# Fitting a minibinder to DprA

How can a small protein cover exposed rings and nearby charges without paying too much to strip away their water? That is the problem at this site on DprA, a DNA processing protein from Lactobacillaceae. All structures and binding outcomes here are computed, and none is measured.

Target: MNKLTEFLVKCRMTGMVSNQILLKIIKISLKSDNLEDETRLMLEKEWELDKLNQFLLLLEGQDCINVKAINYLDEAYPQSLRTIYNPPALLFFEGNIALLKTECVAIIGSREATNYSFRCISTLVPRLVNRYTIVSGLANGADSMANEEALVYGKTIAVLGSSLNQAFPTKNCHLQKAIAKNGLLITEYPVGDSIEPWHFPQRNRIIAGLSQKIIVTEAKLKSGSMITVDLALENGREVLALPGRIDSELSRGCNSLIEQGATPLIDFDNL

Starting binder: MSKVVETAEKFLEIFEETGGNNPPFKFFYAAMIEILERYKEGEITEEELEKFLEKLVEGLKEKLKKEEKQ

In silico complex, binder last:
Amino acid sequence: MNKLTEFLVKCRMTGMVSNQILLKIIKISLKSDNLEDETRLMLEKEWELDKLNQFLLLLEGQDCINVKAINYLDEAYPQSLRTIYNPPALLFFEGNIALLKTECVAIIGSREATNYSFRCISTLVPRLVNRYTIVSGLANGADSMANEEALVYGKTIAVLGSSLNQAFPTKNCHLQKAIAKNGLLITEYPVGDSIEPWHFPQRNRIIAGLSQKIIVTEAKLKSGSMITVDLALENGREVLALPGRIDSELSRGCNSLIEQGATPLIDFDNL
Amino acid sequence: MSKVVETAEKFLEIFEETGGNNPPFKFFYAAMIEILERYKEGEITEEELEKFLEKLVEGLKEKLKKEEKQ
């Protein structure tokens, strides 16, 4: 890790700084050689003295041994992610970091994804990995189907809502370990953070932001998958959706997206 | 316990009718959808759902409190 990344990691591991504060520290690093002093001055304007002193004490005690991370300014950090709202200042990782430099396609969908999603994913992924790395969130259903199919080629990124040492859901722990070894895991959350409910929508912005294209296989109208698609559209990403039967609840989200202008995925060879 | 799930579903419905697309509350809506889906699919227990809901409610109360000061 470079000196900036090491400092940002120590700040984050205190548990006292938000992503917004980390981004301010990055801006300071571009303007000043006195990063630590200028960071203290910035925090003095925002925090009471007792809070500042607690932070400085915790910061002094931090140790970055065995931490793997990149920051917003690092060459390995993809440009597509830099342009989103509230871009992650830090990404903790395990595996092949070079995958972040590749072109990415997200495959997402319902946790209740059926054999329809599996058949489509198993057909799409071998065609996509010639050019793209497959990104998903390692959730049950479509996410894990996509990550697992792409892992065969070493061309997958899993974006976690947990730290690298936690599996959530726990049943995906073996796949998570395999991706750490033969693909890439990334997360905003250092070891020691508890899993919080807001981690999931935060994580989904990274899936959407990494990806040039988002493929949705099956989704209900009111679902986390549809919210992730909204984030992708807000960032100008292309959305493709699997058409389904008009009477299938799990196809209503995708059919609605197609009605609103998303590309219907009707030809596996023209992606 | 069933009251917790019932309360969460009522809150989500009201949120959709009044503020689901409103930027200040869209974040809480997304988190609520996610944890309810995980509960219904057996990924989290009812106890874990209750703890997550308490955290979301506290965050929403803090947000509403700041809005009133303006």

Residues numbered above 70 belong to the target, the rest to the binder. Each variant is compared with the parent sequence, the best design so far.

## 1. Positions 52 and 56

Q: Would isoleucine in place of Phe52 and lysine in place of Leu56 tighten or loosen the predicted grip?

A: Loosen it. Ile52 keeps the target's Pro197 but loses Ile195 and Glu196, while Lys56 trades Pro197 for Trp198. Binder Phe27 also leaves Trp198, Pro201 and Gln202, suggesting disrupted packing.

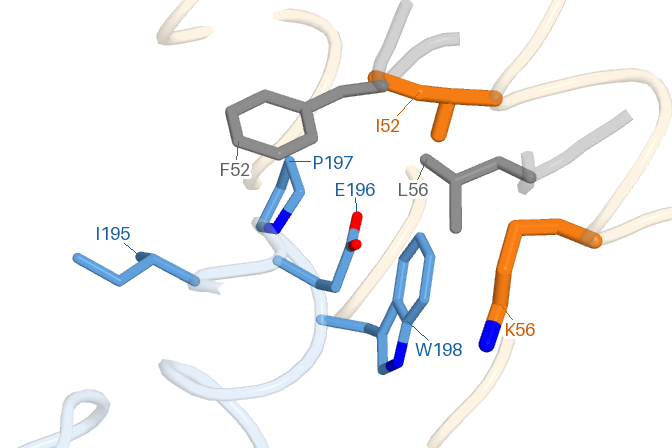
Isoleucine for Phe52 and lysine for Leu56 near Ile195 to Trp198, with old side chains gray, new ones orange and target residues blue. The close-ups each come from a single predicted structure, whose polar contacts are dashed; the discussion ignores those that don't recur across predictions.

## 2. Positions 29, 34 and 56

Q: With glycine in place of Tyr29, aspartate in place of Glu34 and alanine in place of Leu56, is binding tightened or loosened?

A: Loosened, by the look of the model. Gly29 loses Ile227, Asp34 keeps the Arg111 salt bridge but loses Phe200, and Ala56 only grazes Pro197. Each shorter residue gives up packing.

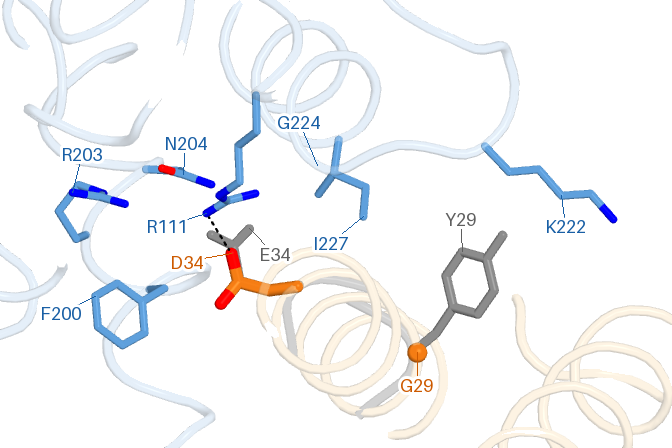
Aspartate for Glu34 and glycine for Tyr29, with Arg111, Phe200 and Ile227.

## 3. Positions 16 and 44

Q: Is the variant with asparagine in place of Glu16 and phenylalanine in place of Ile44 a worse predicted binder?

A: Yes, far worse. The original residues touch Lys222 and Phe168 respectively. The variant cannot be placed reliably, so contacts offer no explanation.

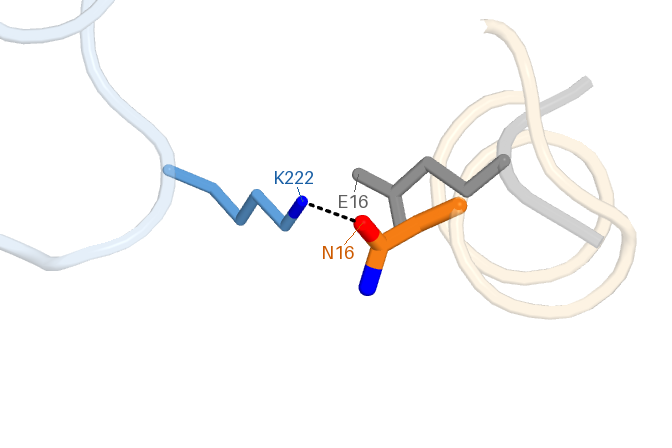
Asparagine for Glu16, with Lys222.

## 4. Positions 30, 38 and 41

Q: Is a variant with glutamine in place of Ala30, valine in place of Arg38 and glutamine in place of Glu41 worth pursuing?

A: Yes, it is predicted to bind better, and becomes the parent sequence. Val38 keeps Arg38's packing on Phe168 and Phe200 without putting positive charge near Arg111 and Arg203. Gln41 gives up the Arg111 salt bridge but no longer brings negative charge near Glu112. Gln30 retains Ile227, and binder Glu34 gains a hydrogen bond to Asn204. Less repulsion plausibly helps, though no substitution is isolated.

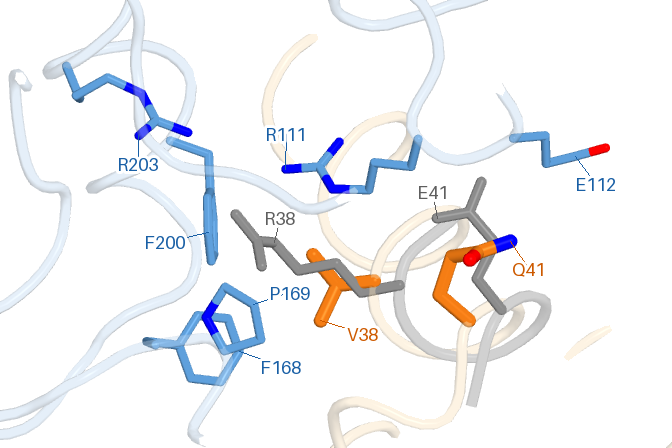
Valine for Arg38 and glutamine for Glu41, with Arg111, Glu112, Phe168, Phe200 and Arg203.

## 5. Positions 29, 38 and 56

Q: Do glycine in place of Tyr29, serine in place of Val38 and alanine in place of Leu56 improve complementarity?

A: No, predicted binding worsens sharply, with no dependable binding arrangement. Serine probably covers Phe168 and Phe200 less well than valine, alanine shortens the side chain on Pro197, and glycine may weaken the second helix.

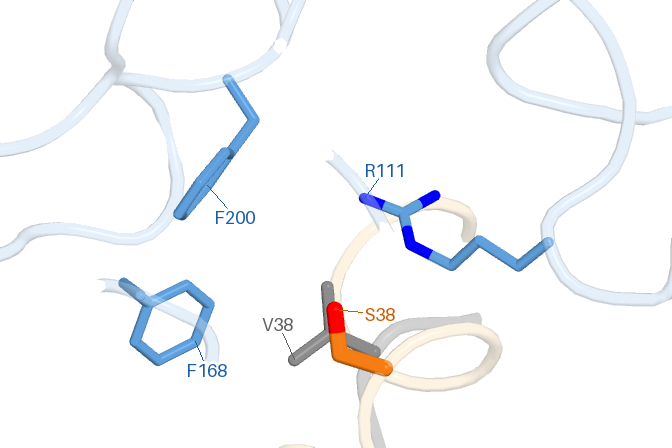
Serine for Val38, with Arg111, Phe168 and Phe200.

## 6. Positions 43 and 52

Q: Would aspartate in place of Glu43 and methionine in place of Phe52 tighten or loosen the modelled grip?

A: Tighten it, and both carry forward. In the binder's loop, Asp43 keeps the Asn140 hydrogen bond and Pro169 contact while adding Phe168. Met52 preserves packing on Ile195 and Pro197. Binder Gln41 now also hydrogen-bonds to Asn140, so the shorter acid may let this region settle closer.

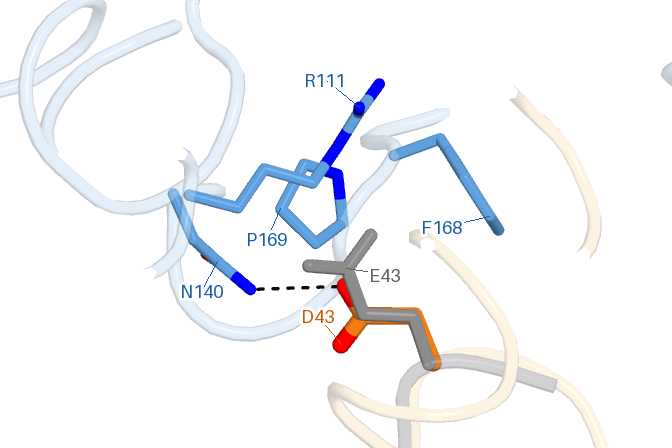
Aspartate for Glu43, with Asn140, Phe168 and Pro169.

## 7. Positions 41 and 56

Q: With arginine in place of Gln41 and alanine in place of Leu56, is predicted binding tightened or loosened?

A: Greatly loosened, and the binder's position becomes uncertain. Gln41 lies against Arg111 and bonds to Asn140, so arginine could introduce repulsion. Alanine again removes bulk beside Pro197.

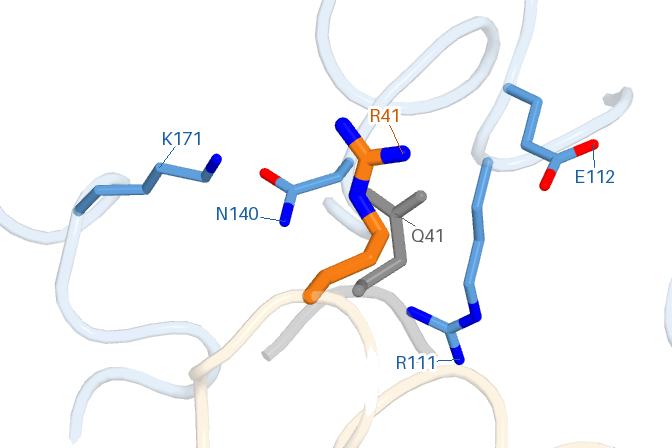
Arginine for Gln41, with Arg111, Glu112 and Asn140.

## 8. Positions 16 and 37

Q: Is the variant with tyrosine in place of Glu16 and methionine in place of Glu37 a worse predicted binder?

A: No, it is better, and becomes the parent sequence. Tyr16 packs against Lys222, whose salt bridge passes to binder Glu13. Met37 surrenders the Arg111 salt bridge and the hydrogen bond to Gly224's backbone, but lies against Arg111 and Glu112. Binder Lys26 and Tyr29 gain Ile227. Covering the carbon stems of charged residues may outweigh exposed ion pairs.

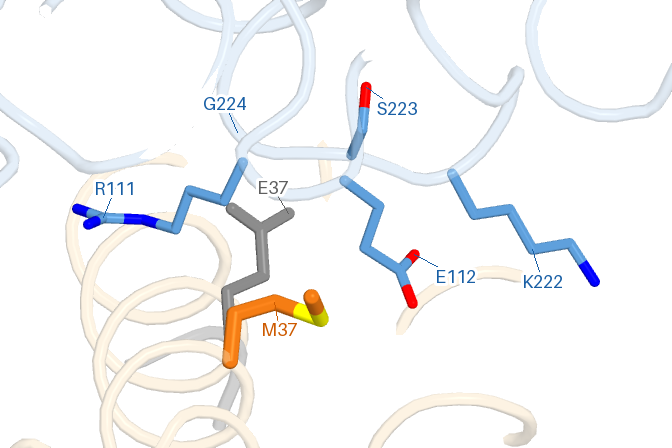
Methionine for Glu37, with Arg111, Glu112 and Gly224.

## 9. Positions 23 and 33

Q: Is a variant with tyrosine in place of Pro23 and leucine in place of Ile33 worth pursuing?

A: No, it is predicted to bind worse. Pro23 only brushes Glu234, whereas Tyr23 reaches Tyr85. Leu33 keeps Ser223 and adds Lys222, though binder Gln41 loses packing on Asn140. The contacts explain little; losing proline's rigidity may unsettle the loop.

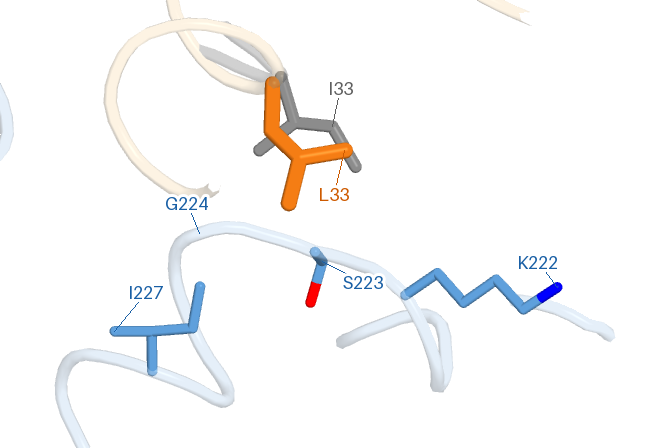
Leucine for Ile33, with Lys222 and Ser223.

## 10. Positions 12 and 33

Q: Do glutamate in place of Leu12 and leucine in place of Ile33 improve complementarity?

A: No, modelled binding worsens greatly. Leu33 still touches Ser223. Unlike Leu12, which has no lasting target contact, Glu12 pairs with Lys222. However, binder Tyr16 loses that lysine, Lys26 loses Ile227 and Gln30 loses packing on Asn204. The new ion pair may displace more useful contacts.

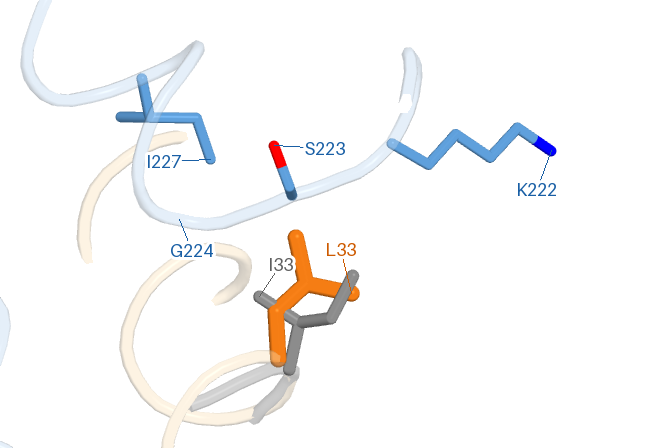
Leucine for Ile33, with Lys222, Ser223 and Ile227.

## 11. Positions 35, 45 and 59

Q: Would threonine in place of Ile35, serine in place of Thr45 and valine in place of Gly59 tighten or loosen the predicted grip?

A: Loosen it. Thr35 largely gives up isoleucine's packing on Pro197 and Phe200, and position 45 stays off the interface. Val59 newly reaches Trp198, but binder Lys26 loses Ile227 and its Glu234 salt bridge, suggesting a shifted fit.

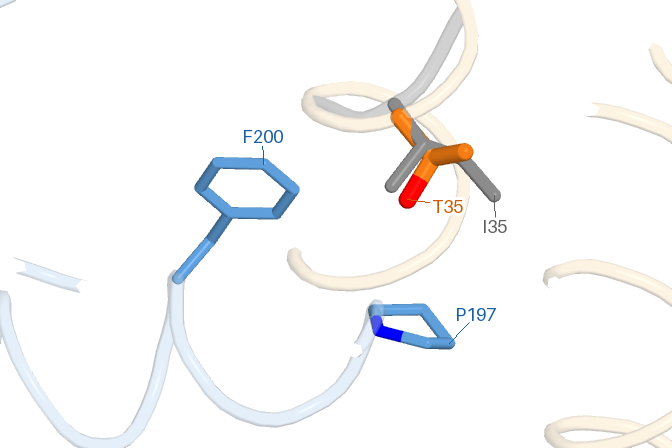
Threonine for Ile35, with Pro197 and Phe200.

## 12. Positions 33, 35 and 62

Q: With leucine in place of Ile33, threonine in place of Ile35 and alanine in place of Glu62, is predicted binding tightened or loosened?

A: Seemingly neither, so the parent sequence stays. Leu33 retains Ser223, Thr35 again only skims Pro197 and Phe200, and position 62 makes no lasting contact. Leu33 and Thr35 appear tolerable, which casts suspicion on their partners in variants 9 to 11.

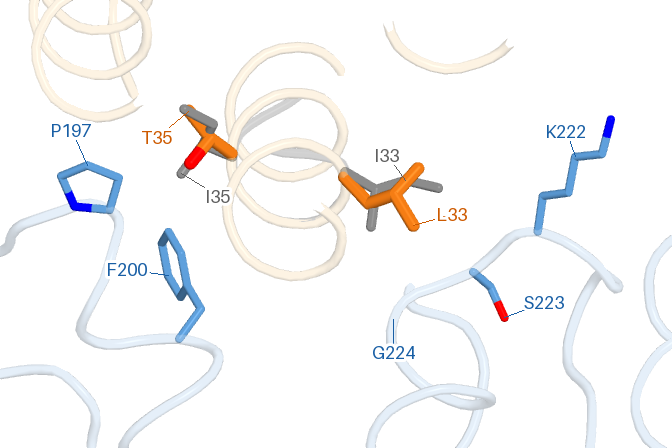
Leucine for Ile33 and threonine for Ile35, with Pro197, Phe200 and Ser223.

## 13. Positions 12, 14 and 23

Q: Is the variant with glutamate in place of Leu12, leucine in place of Ile14 and tyrosine in place of Pro23 a worse predicted binder?

A: Yes, far worse. Glu12 pairs with Lys222 while binder Glu13 loses that bridge, so the acids may simply compete. Position 14 stays away from the target, and Tyr23 merely grazes Leu231.

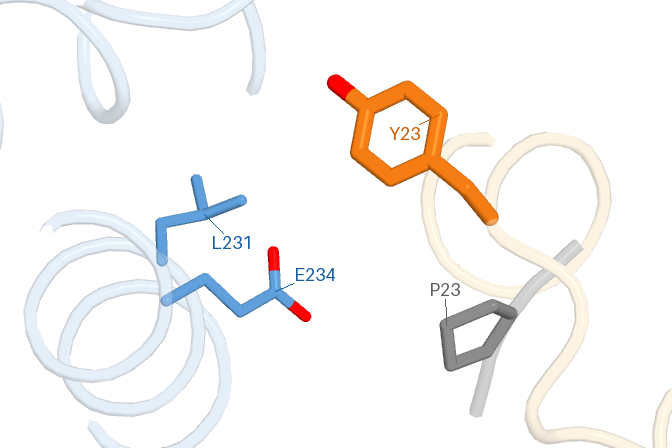
Tyrosine for Pro23, with Leu231 and Glu234.

## 14. Positions 26, 31 and 56

Q: Is a variant with glutamate in place of Lys26, leucine in place of Ala31 and methionine in place of Leu56 worth pursuing?

A: No, it is predicted to bind far worse, with no trustworthy placement. Glu26 reverses the charge that pairs with Glu234, and Leu31 may crowd Pro201, where alanine fits. Methionine's effect beside Pro197 cannot be separated out.

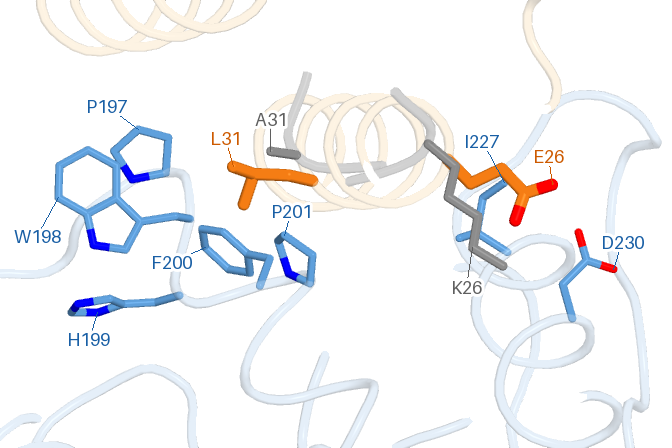
Glutamate for Lys26 and leucine for Ala31, laid onto the parent's pose near Pro201, Ile227 and Asp230.

## What the predictions favor

Variant 8 is the best overall, with a confidently modelled interface and far better predicted binding than the start. It carries Tyr16, Gln30, Met37, Val38, Gln41, Asp43 and Met52.

Final binder: MSKVVETAEKFLEIFYETGGNNPPFKFFYQAMIEILMVYKQGDITEEELEKMLEKLVEGLKEKLKKEEKQ

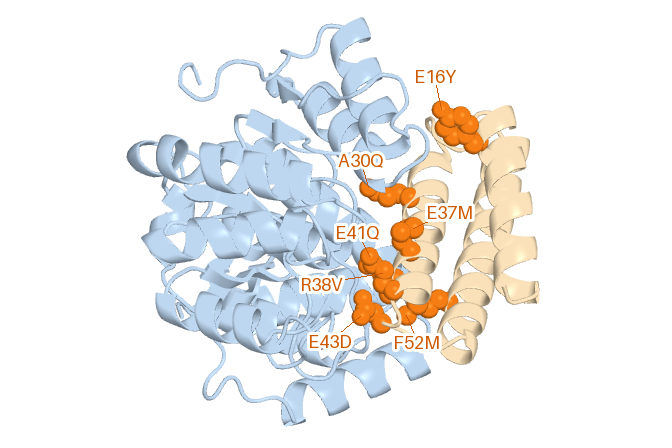
The final complex, with target pale blue, binder pale orange and changed side chains as orange spheres.

The predictions favor nonpolar cover for the target's rings: Phe27 on Trp198 and Pro201, small Ala31 on Pro201, Val38 and Ile44 on Phe168, and Met52 and Leu56 on Pro197. Tyr16 and Tyr29 cover Lys222 and Ile227.

Around the target's Arg111, they favor neutral residues at binder positions 37, 38 and 41, with Glu34 supplying the salt bridge. Gln41 and Asp43 hydrogen-bond to Asn140, and Gln30 to Thr228 and Gly224's backbone. Glu13, Lys26 and Lys55 meet opposite charges at Lys222, Glu234 and Glu196.

They argue against positive charge near Arg111, an acid at 12 or 26, bulk at 31, replacing Pro23 and trimming Tyr29, Val38 or Leu56. Each warning rests on combined substitutions, so individual blame remains an inference.